A leucine close to the amino terminus of the target lies where two helices of a 77-residue minibinder meet its surface. The target is a Bacillota protein of the group comprising diadenosine tetraphosphate (Ap4A) hydrolase and other HIT family hydrolases, and the sequence may represent a single domain. Every structure and binding outcome described here comes from computation, and none from experiment.

Target sequence: MENCLFCKIIKGEIPSSKVYEDDEMLIFKDIAPQAKIHYLLVLKEHFANICEMTDEQAVTLARCLKKLSGMVDELGLQGGFRLVSNKGADACQSVEHLHIHILGGEKLSEKMA

Starting binder: GLSKKERRELRELRKKAEEAYAQAETDSLKKDFNYYLRHLDNVETKKQLENGYKMFKVLKEMVEEEKEEEERRRRAQ

Computed backbone of the complex, before any changes:
């Protein structure tokens, strides 16, 4: 069993504000949002970041992002959104479980960092 | 927003989290704690504070789980 914060959220051991779930991913609201809408898309498979994924996991991620593209309006992201995946200390990667930040619901800064 | 009492409780929770963080040995668990600490700094509602307590309870269990696993590995050597 993985001793990982996001694995425990996926298993329901820690409560989360879920907005979508299927057999491959969970999307939930970040507890401390950085924008009006700030979701985390987490893959249910445990690997740390895009540099750690297998070819099969890359296909899964692509499938999940395609699913996200189909739910933009219902998630309130119709005005636009930004996807962020962090790897390493310079990017301030936190939990070592692949997650994609989804930021939107308002005008975001043109400065990317 | 938080009441004065709730802000005090949040400060105490953060202090306890920092103490538990000092007990974490792996980089992975330290990163989990860093995620948690950053979110504590952004707690603004009673609901977020209550979730903060629930998350902390699990994080403490994760520290104990880490210590037990390390002990088992040392005994197997």

That leucine, Leu5, initially touches Asp32 and Tyr35 on binder helix 2, and Met55 and Met62 on helix 3. The target also presents nonpolar Phe6, Ile14, Pro15, Ile31 and Val95, together with polar Asn3, Lys8, Ser94 and Glu96. Each round mutates the working design, meaning the best so far, and is judged against it.

## Round 1: E65P

E65P replaces a helix 3 glutamate that rests against target Asn3. For this variant, predicted binding deteriorates. Pro65 makes no lasting contact, and binder Met62 loses both its packing and its backbone hydrogen bond with Asn3. Proline lacks an amide hydrogen and probably distorts this stretch of helix. The starting binder remains the working design.

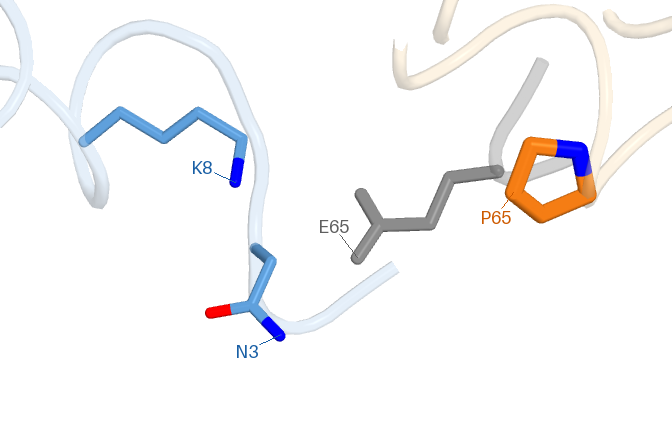
E65P is shown beside target Asn3 and Lys8, with the old side chain in gray, the new one in orange and target residues in blue. These views use one predicted model apiece and draw its polar contacts as dashes; the text goes by what most predictions agree on, which may be fewer bonds.

## Round 2: K31R/M62I

Binder Lys31 lies against target Ser94 and forms a salt bridge with Glu96, while Met62 spans target Asn3, Cys4, Leu5 and Lys8. Swapping in K31R/M62I is expected to leave a much weaker binder, and the pair is dropped. No reliable bound arrangement emerges. Branched isoleucine may lack the reach of methionine, or arginine may fit poorly despite keeping the charge, but their effects cannot be separated.

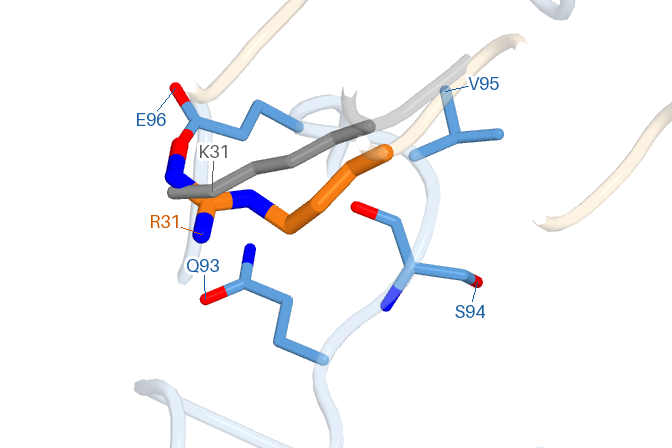
K31R is shown with target Gln93, Ser94, Val95 and Glu96.

## Round 3: N51D

N51D puts a negative charge on helix 3, where asparagine only grazes target Pro15 and Ile31. Modelled engagement of the target strengthens, and the variant becomes the working design. Asp51 now sits against Pro15. This firmer contact may contribute, although it does not explain why a carboxylate is preferred beside a nonpolar ring.

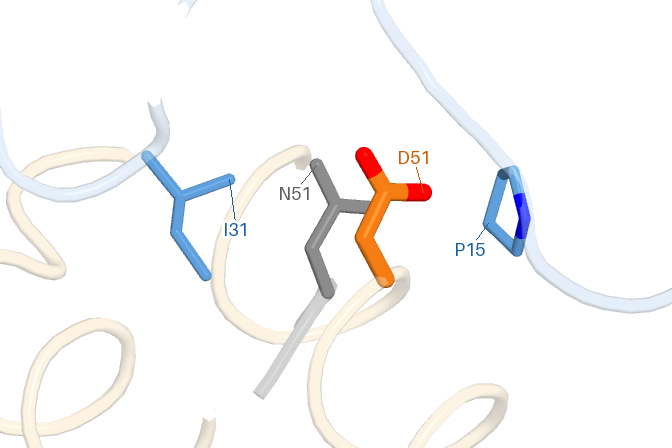
N51D is shown with target Pro15 and Ile31.

## Round 4: R38Q/V58F

Binder Arg38, initially hydrogen-bonded to target Ser94, has no persistent partner in the working design, whereas Val58 rests on target Lys8 and Ile14. The complex bearing R38Q/V58F is predicted to be far looser, and neither mutation is kept. The binder cannot be placed with confidence. Crowding by phenylalanine is a plausible cause, though R38Q may also play a part.

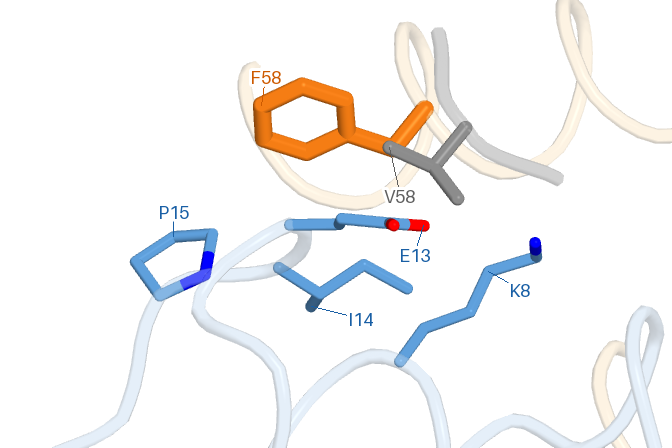
V58F is shown with target Lys8, Glu13, Ile14 and Pro15.

## Round 5: D32Y/Y35L

On helix 2, Asp32 touches target Leu5 and hydrogen-bonds to its backbone, while Tyr35 now contacts target Leu5, Phe6, Ile31 and Val95. For computed binding, D32Y/Y35L is very harmful and is set aside. The binder shifts, bringing Tyr32 against target Leu5 and Ile31, and Leu35 against Ile31 and Ala32. Binder Lys31 loses its salt bridge. The hydrogen bond and the aromatic ring may both help to position helix 2.

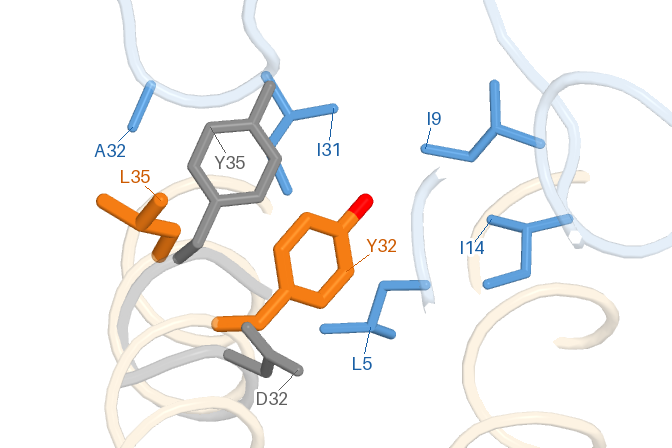
D32Y/Y35L is shown with target Leu5, Ile9, Ile14, Ile31 and Ala32, with the old binder laid onto the new pose.

## Round 6: D32F

D32F alone exchanges the aspartate that bonds to the target's Leu5 backbone for a nonpolar ring. Under this mutation, predicted binding is far worse, so Asp32 stays. In a shifted pose Phe32 meets target Ile14, binder Tyr35 leaves Phe6 and Val95, and binder Lys31 leaves Glu96. New contacts, including a salt bridge from binder Arg38 to target Asp30, do not compensate. A small hydrogen-bond acceptor apparently aligns the helix as an aromatic side chain cannot.

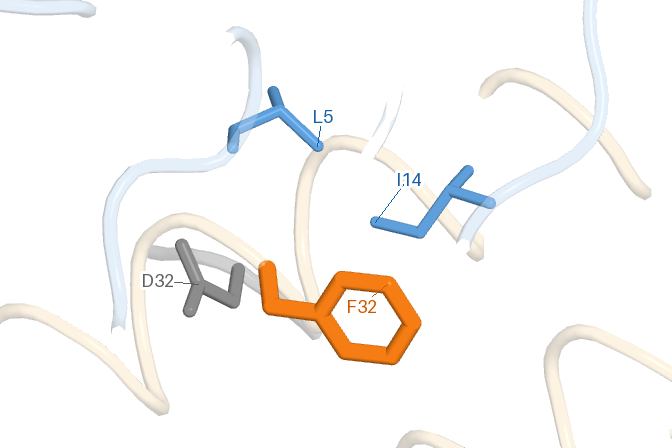
D32F is shown with target Leu5 and Ile14, with the old binder superimposed on the new pose.

## Round 7: D32F/Y35V

D32F/Y35V again removes the acceptor for target Leu5, and also shortens the side chain that reaches target Phe6 and Val95. For this variant, modelled binding deteriorates sharply, and the working design stands. The displaced binder sets Phe32 on target Leu5 and Val35 on Ile31. Binder Ser28 gains a hydrogen bond to the target's Ser94 backbone, but the salt bridge to Glu96 disappears. A smaller residue at position 35 thus fails to rescue Phe32.

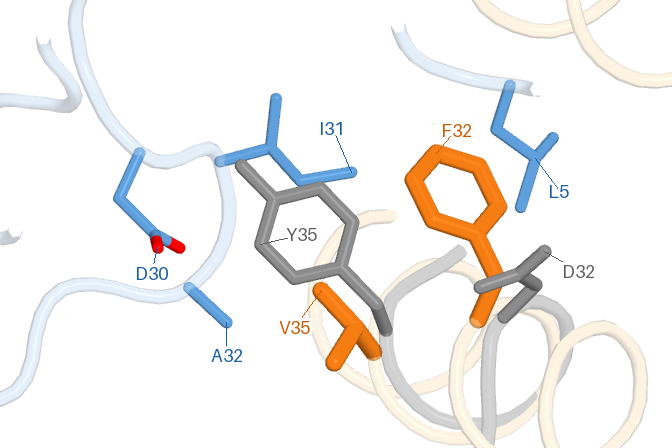
D32F/Y35V is shown with target Leu5, Asp30, Ile31 and Ala32, with the old binder laid onto the new pose.

## Round 8: R38M/V58Y

R38M/V58Y alters the binder's largely unengaged arginine and the valine facing target Lys8 and Ile14. Swapping in this pair is expected to weaken the binder greatly, and it is not retained. No dependable pose is found. As in round 4, an aromatic ring may be too large for position 58, although Arg38 changes in both cases.

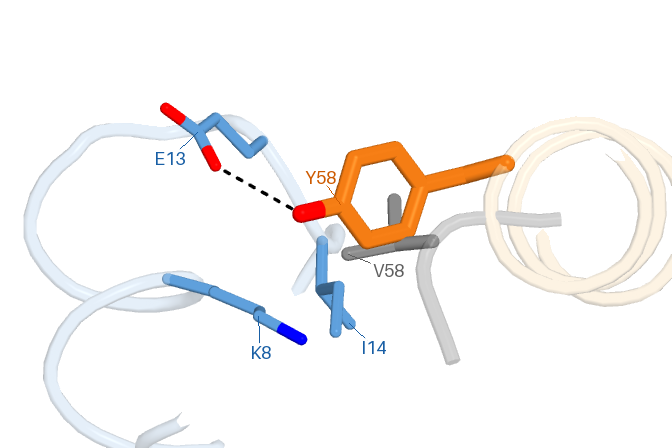
V58Y is shown with target Lys8, Glu13 and Ile14.

## Round 9: E66D/E68K

Further along helix 3, Glu66 only brushes target Asn3, and Glu68 has no regular contact with the target. Predicted engagement by the E66D/E68K variant increases, and both mutations join the working design. Asp66 remains marginal and Lys68 finds no steady partner, so the contacts do not explain the gain. Reversing a charge in this glutamate-rich segment might ease repulsion within the helix.

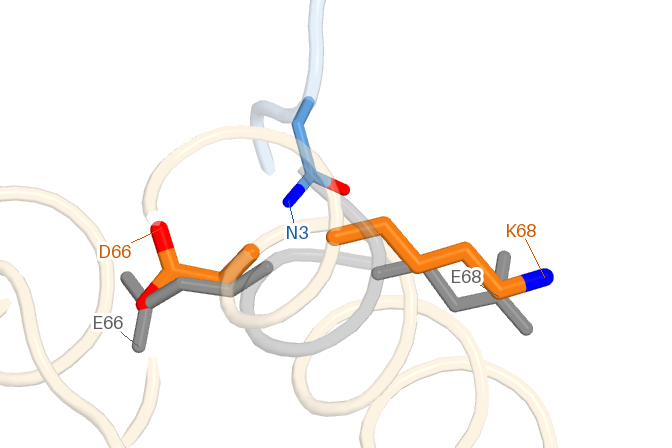
E66D/E68K is shown with target Asn3.

## Round 10: Y35L/M62D

Binder Tyr35 and Met62 approach target Leu5 from different helices, the former also reaching Phe6, Ile31 and Val95, and the latter Asn3, Cys4 and Lys8. The complex bearing Y35L/M62D is computed to be much looser, and the pair is discarded. Its bound geometry is uncertain. Both mutations shrink the nonpolar surface offered to Leu5, and either could be responsible.

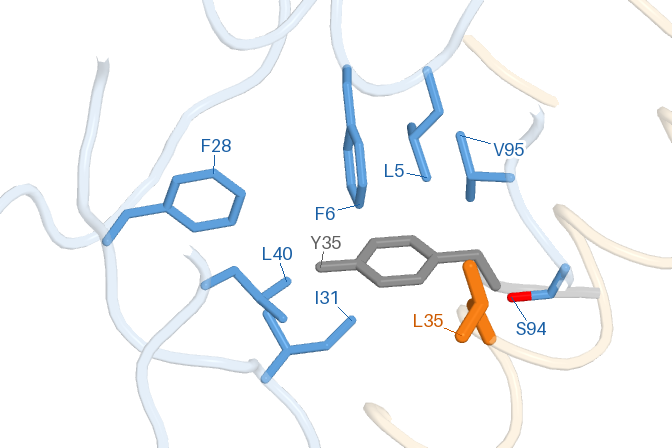
Y35L is shown with target Leu5, Phe6, Phe28, Ile31, Leu40, Ser94 and Val95.

## Round 11: L59M/E70V

On helix 3, Leu59 makes only glancing contact with target Leu5, and Glu70 has no stable partner on the target. For predicted binding, L59M/E70V is beneficial, and both mutations are carried forward. Met59 still just skims Leu5, and Val70 stays unengaged. The contacts offer no explanation, and neither mutation can be credited alone.

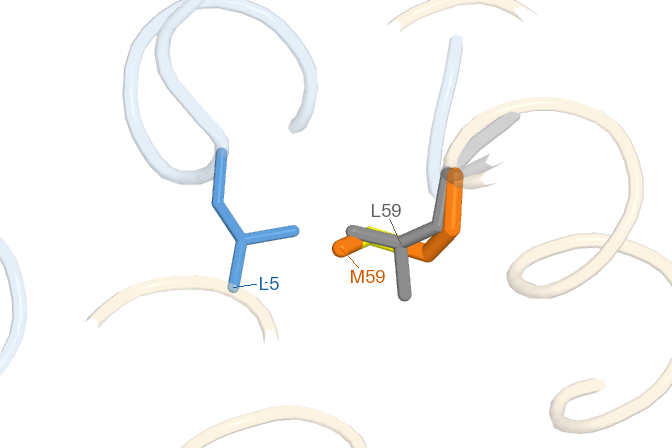
L59M is shown with target Leu5.

## Round 12: S28A

S28A removes a hydroxyl from helix 2, where serine scarcely reaches target Glu96. Under this mutation, modelled binding is essentially unaffected, and the working design keeps Ser28. Alanine is equally peripheral, which suggests that the hydroxyl contributes little in this pose.

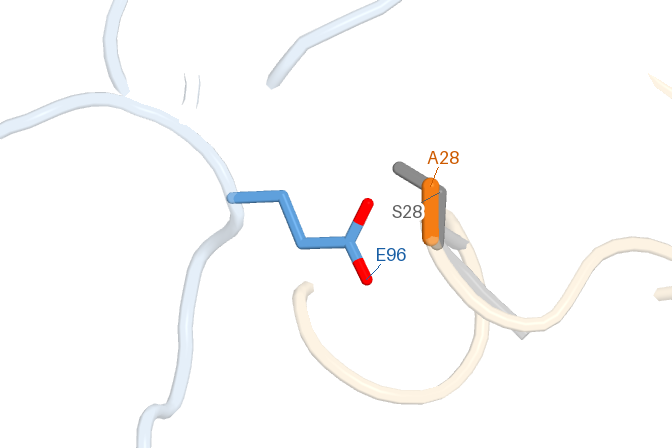
S28A is shown with target Glu96.

## Round 13: N42P

N42P replaces a helix 2 asparagine lying against target Ile31 and Ala32. For this variant, binding is predicted to deteriorate severely, so Asn42 is retained. Pro42 keeps only a faint contact with Ile31. Binder Tyr35 gains target Leu40 and binder His39 hydrogen-bonds to target Asp30, but these gains are probably outweighed by the lost packing and by proline's disturbance of the helix.

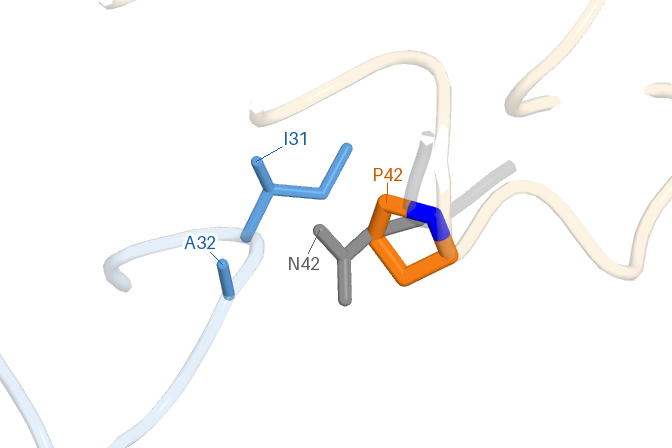
N42P is shown with target Ile31 and Ala32.

## Round 14: D51F/V58L

D51F/V58L enlarges two helix 3 residues, Asp51 against target Pro15 and Val58 against target Lys8 and Ile14. Introducing the pair is expected to give a far weaker binder, and it is rejected. Phe51 touches Ile14 and Pro15, but Leu58 keeps only Ile14, and binder Lys54 loses Pro15. Extra bulk may prevent the helix from seating evenly, although the loss of charge at position 51 could also matter.

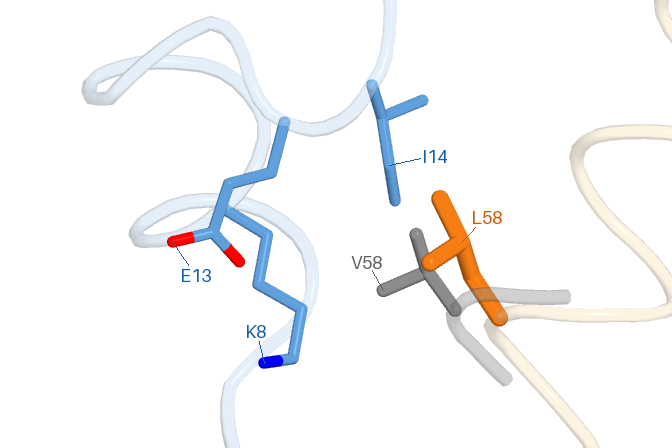
V58L is shown with target Lys8, Glu13 and Ile14.

## Round 15: Y35W/M62E

Y35W/M62E enlarges the ring facing target Leu5, Phe6, Ile31 and Val95, and puts a charge where methionine covers target Asn3, Cys4, Leu5 and Lys8. Computed engagement wanes markedly, and the working design is unchanged. Trp35 adds target Ile9 and Phe28 but gives up Ile31. Glu62 retains only Lys8, now through a salt bridge, and binder Glu65 loses Asn3. The ion pair may be a poor substitute for methionine's packing, and the effect of tryptophan alone remains unknown.

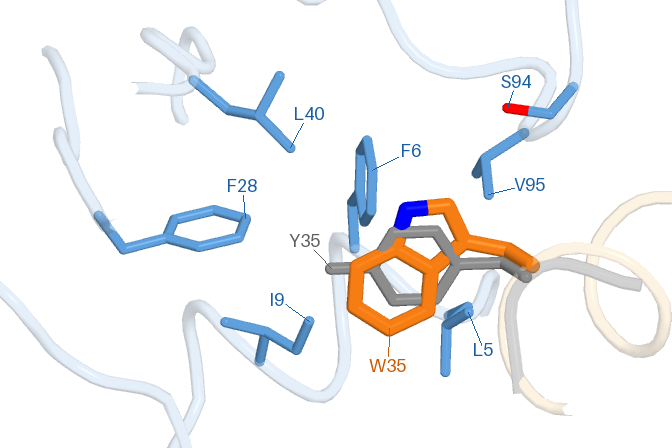
Y35W is shown with target Leu5, Phe6, Ile9, Phe28, Leu40, Ser94 and Val95.

## Round 16: Y35N

Y35N substitutes a short amide for the ring lying among target Leu5, Phe6, Ile31 and Val95. The resulting complex is predicted to be far looser, and Tyr35 is kept. No trustworthy placement of the binder is obtained. This single mutation isolates position 35, where asparagine is probably too small and polar to cover the hydrophobic patch.

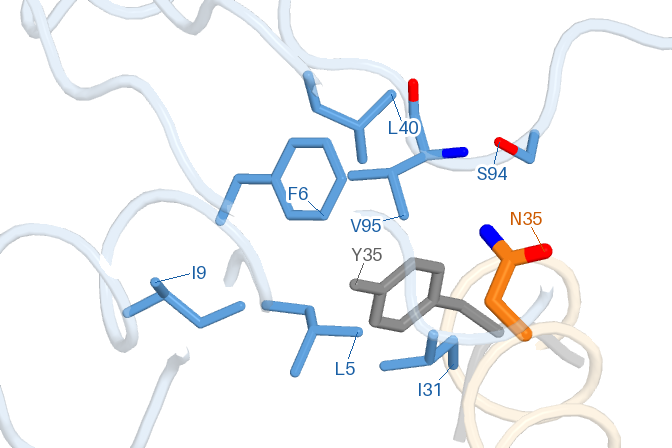
Y35N is shown with target Leu5, Phe6, Ile9, Ile31, Leu40, Ser94 and Val95, with the variant laid onto the earlier design's pose.

## The design and its interface

The best design overall carries N51D/L59M/E66D/E68K/E70V. It has a confidently modelled interface and is predicted to bind far better than the starting binder.

Final binder: GLSKKERRELRELRKKAEEAYAQAETDSLKKDFNYYLRHLDNVETKKQLEDGYKMFKVMKEMVEEDKKEVERRRRAQ

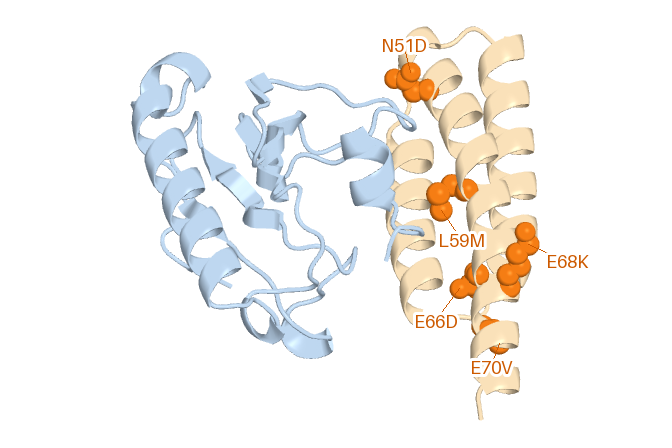
The whole final complex is shown with the target in pale blue, the binder in pale orange and the side chains that differ from the start as orange spheres.

On binder helix 2, the predictions favor a small hydrogen-bond acceptor, Asp32, for the target's Leu5 backbone, and an aromatic Tyr35 for target Leu5, Phe6, Ile31 and Val95. Single mutations support both preferences, as well as asparagine over proline at position 42, beside target Ile31 and Ala32. Binder Lys31 supplies a positive charge for target Glu96, although its contribution is never isolated.

On helix 3, the favored residues are Asp51 against target Pro15, a compact Val58 against target Lys8 and Ile14, and a long, flexible, nonpolar Met62 across target Asn3, Cys4, Leu5 and Lys8. The evidence for positions 58 and 62 comes only from paired mutations. Overall, the predictions favor preserving this core while varying the margins of helix 3, and avoiding proline in the contacting helices, aromatic rings at position 32, smaller residues at 35, added bulk at 58 and acidic residues at 62.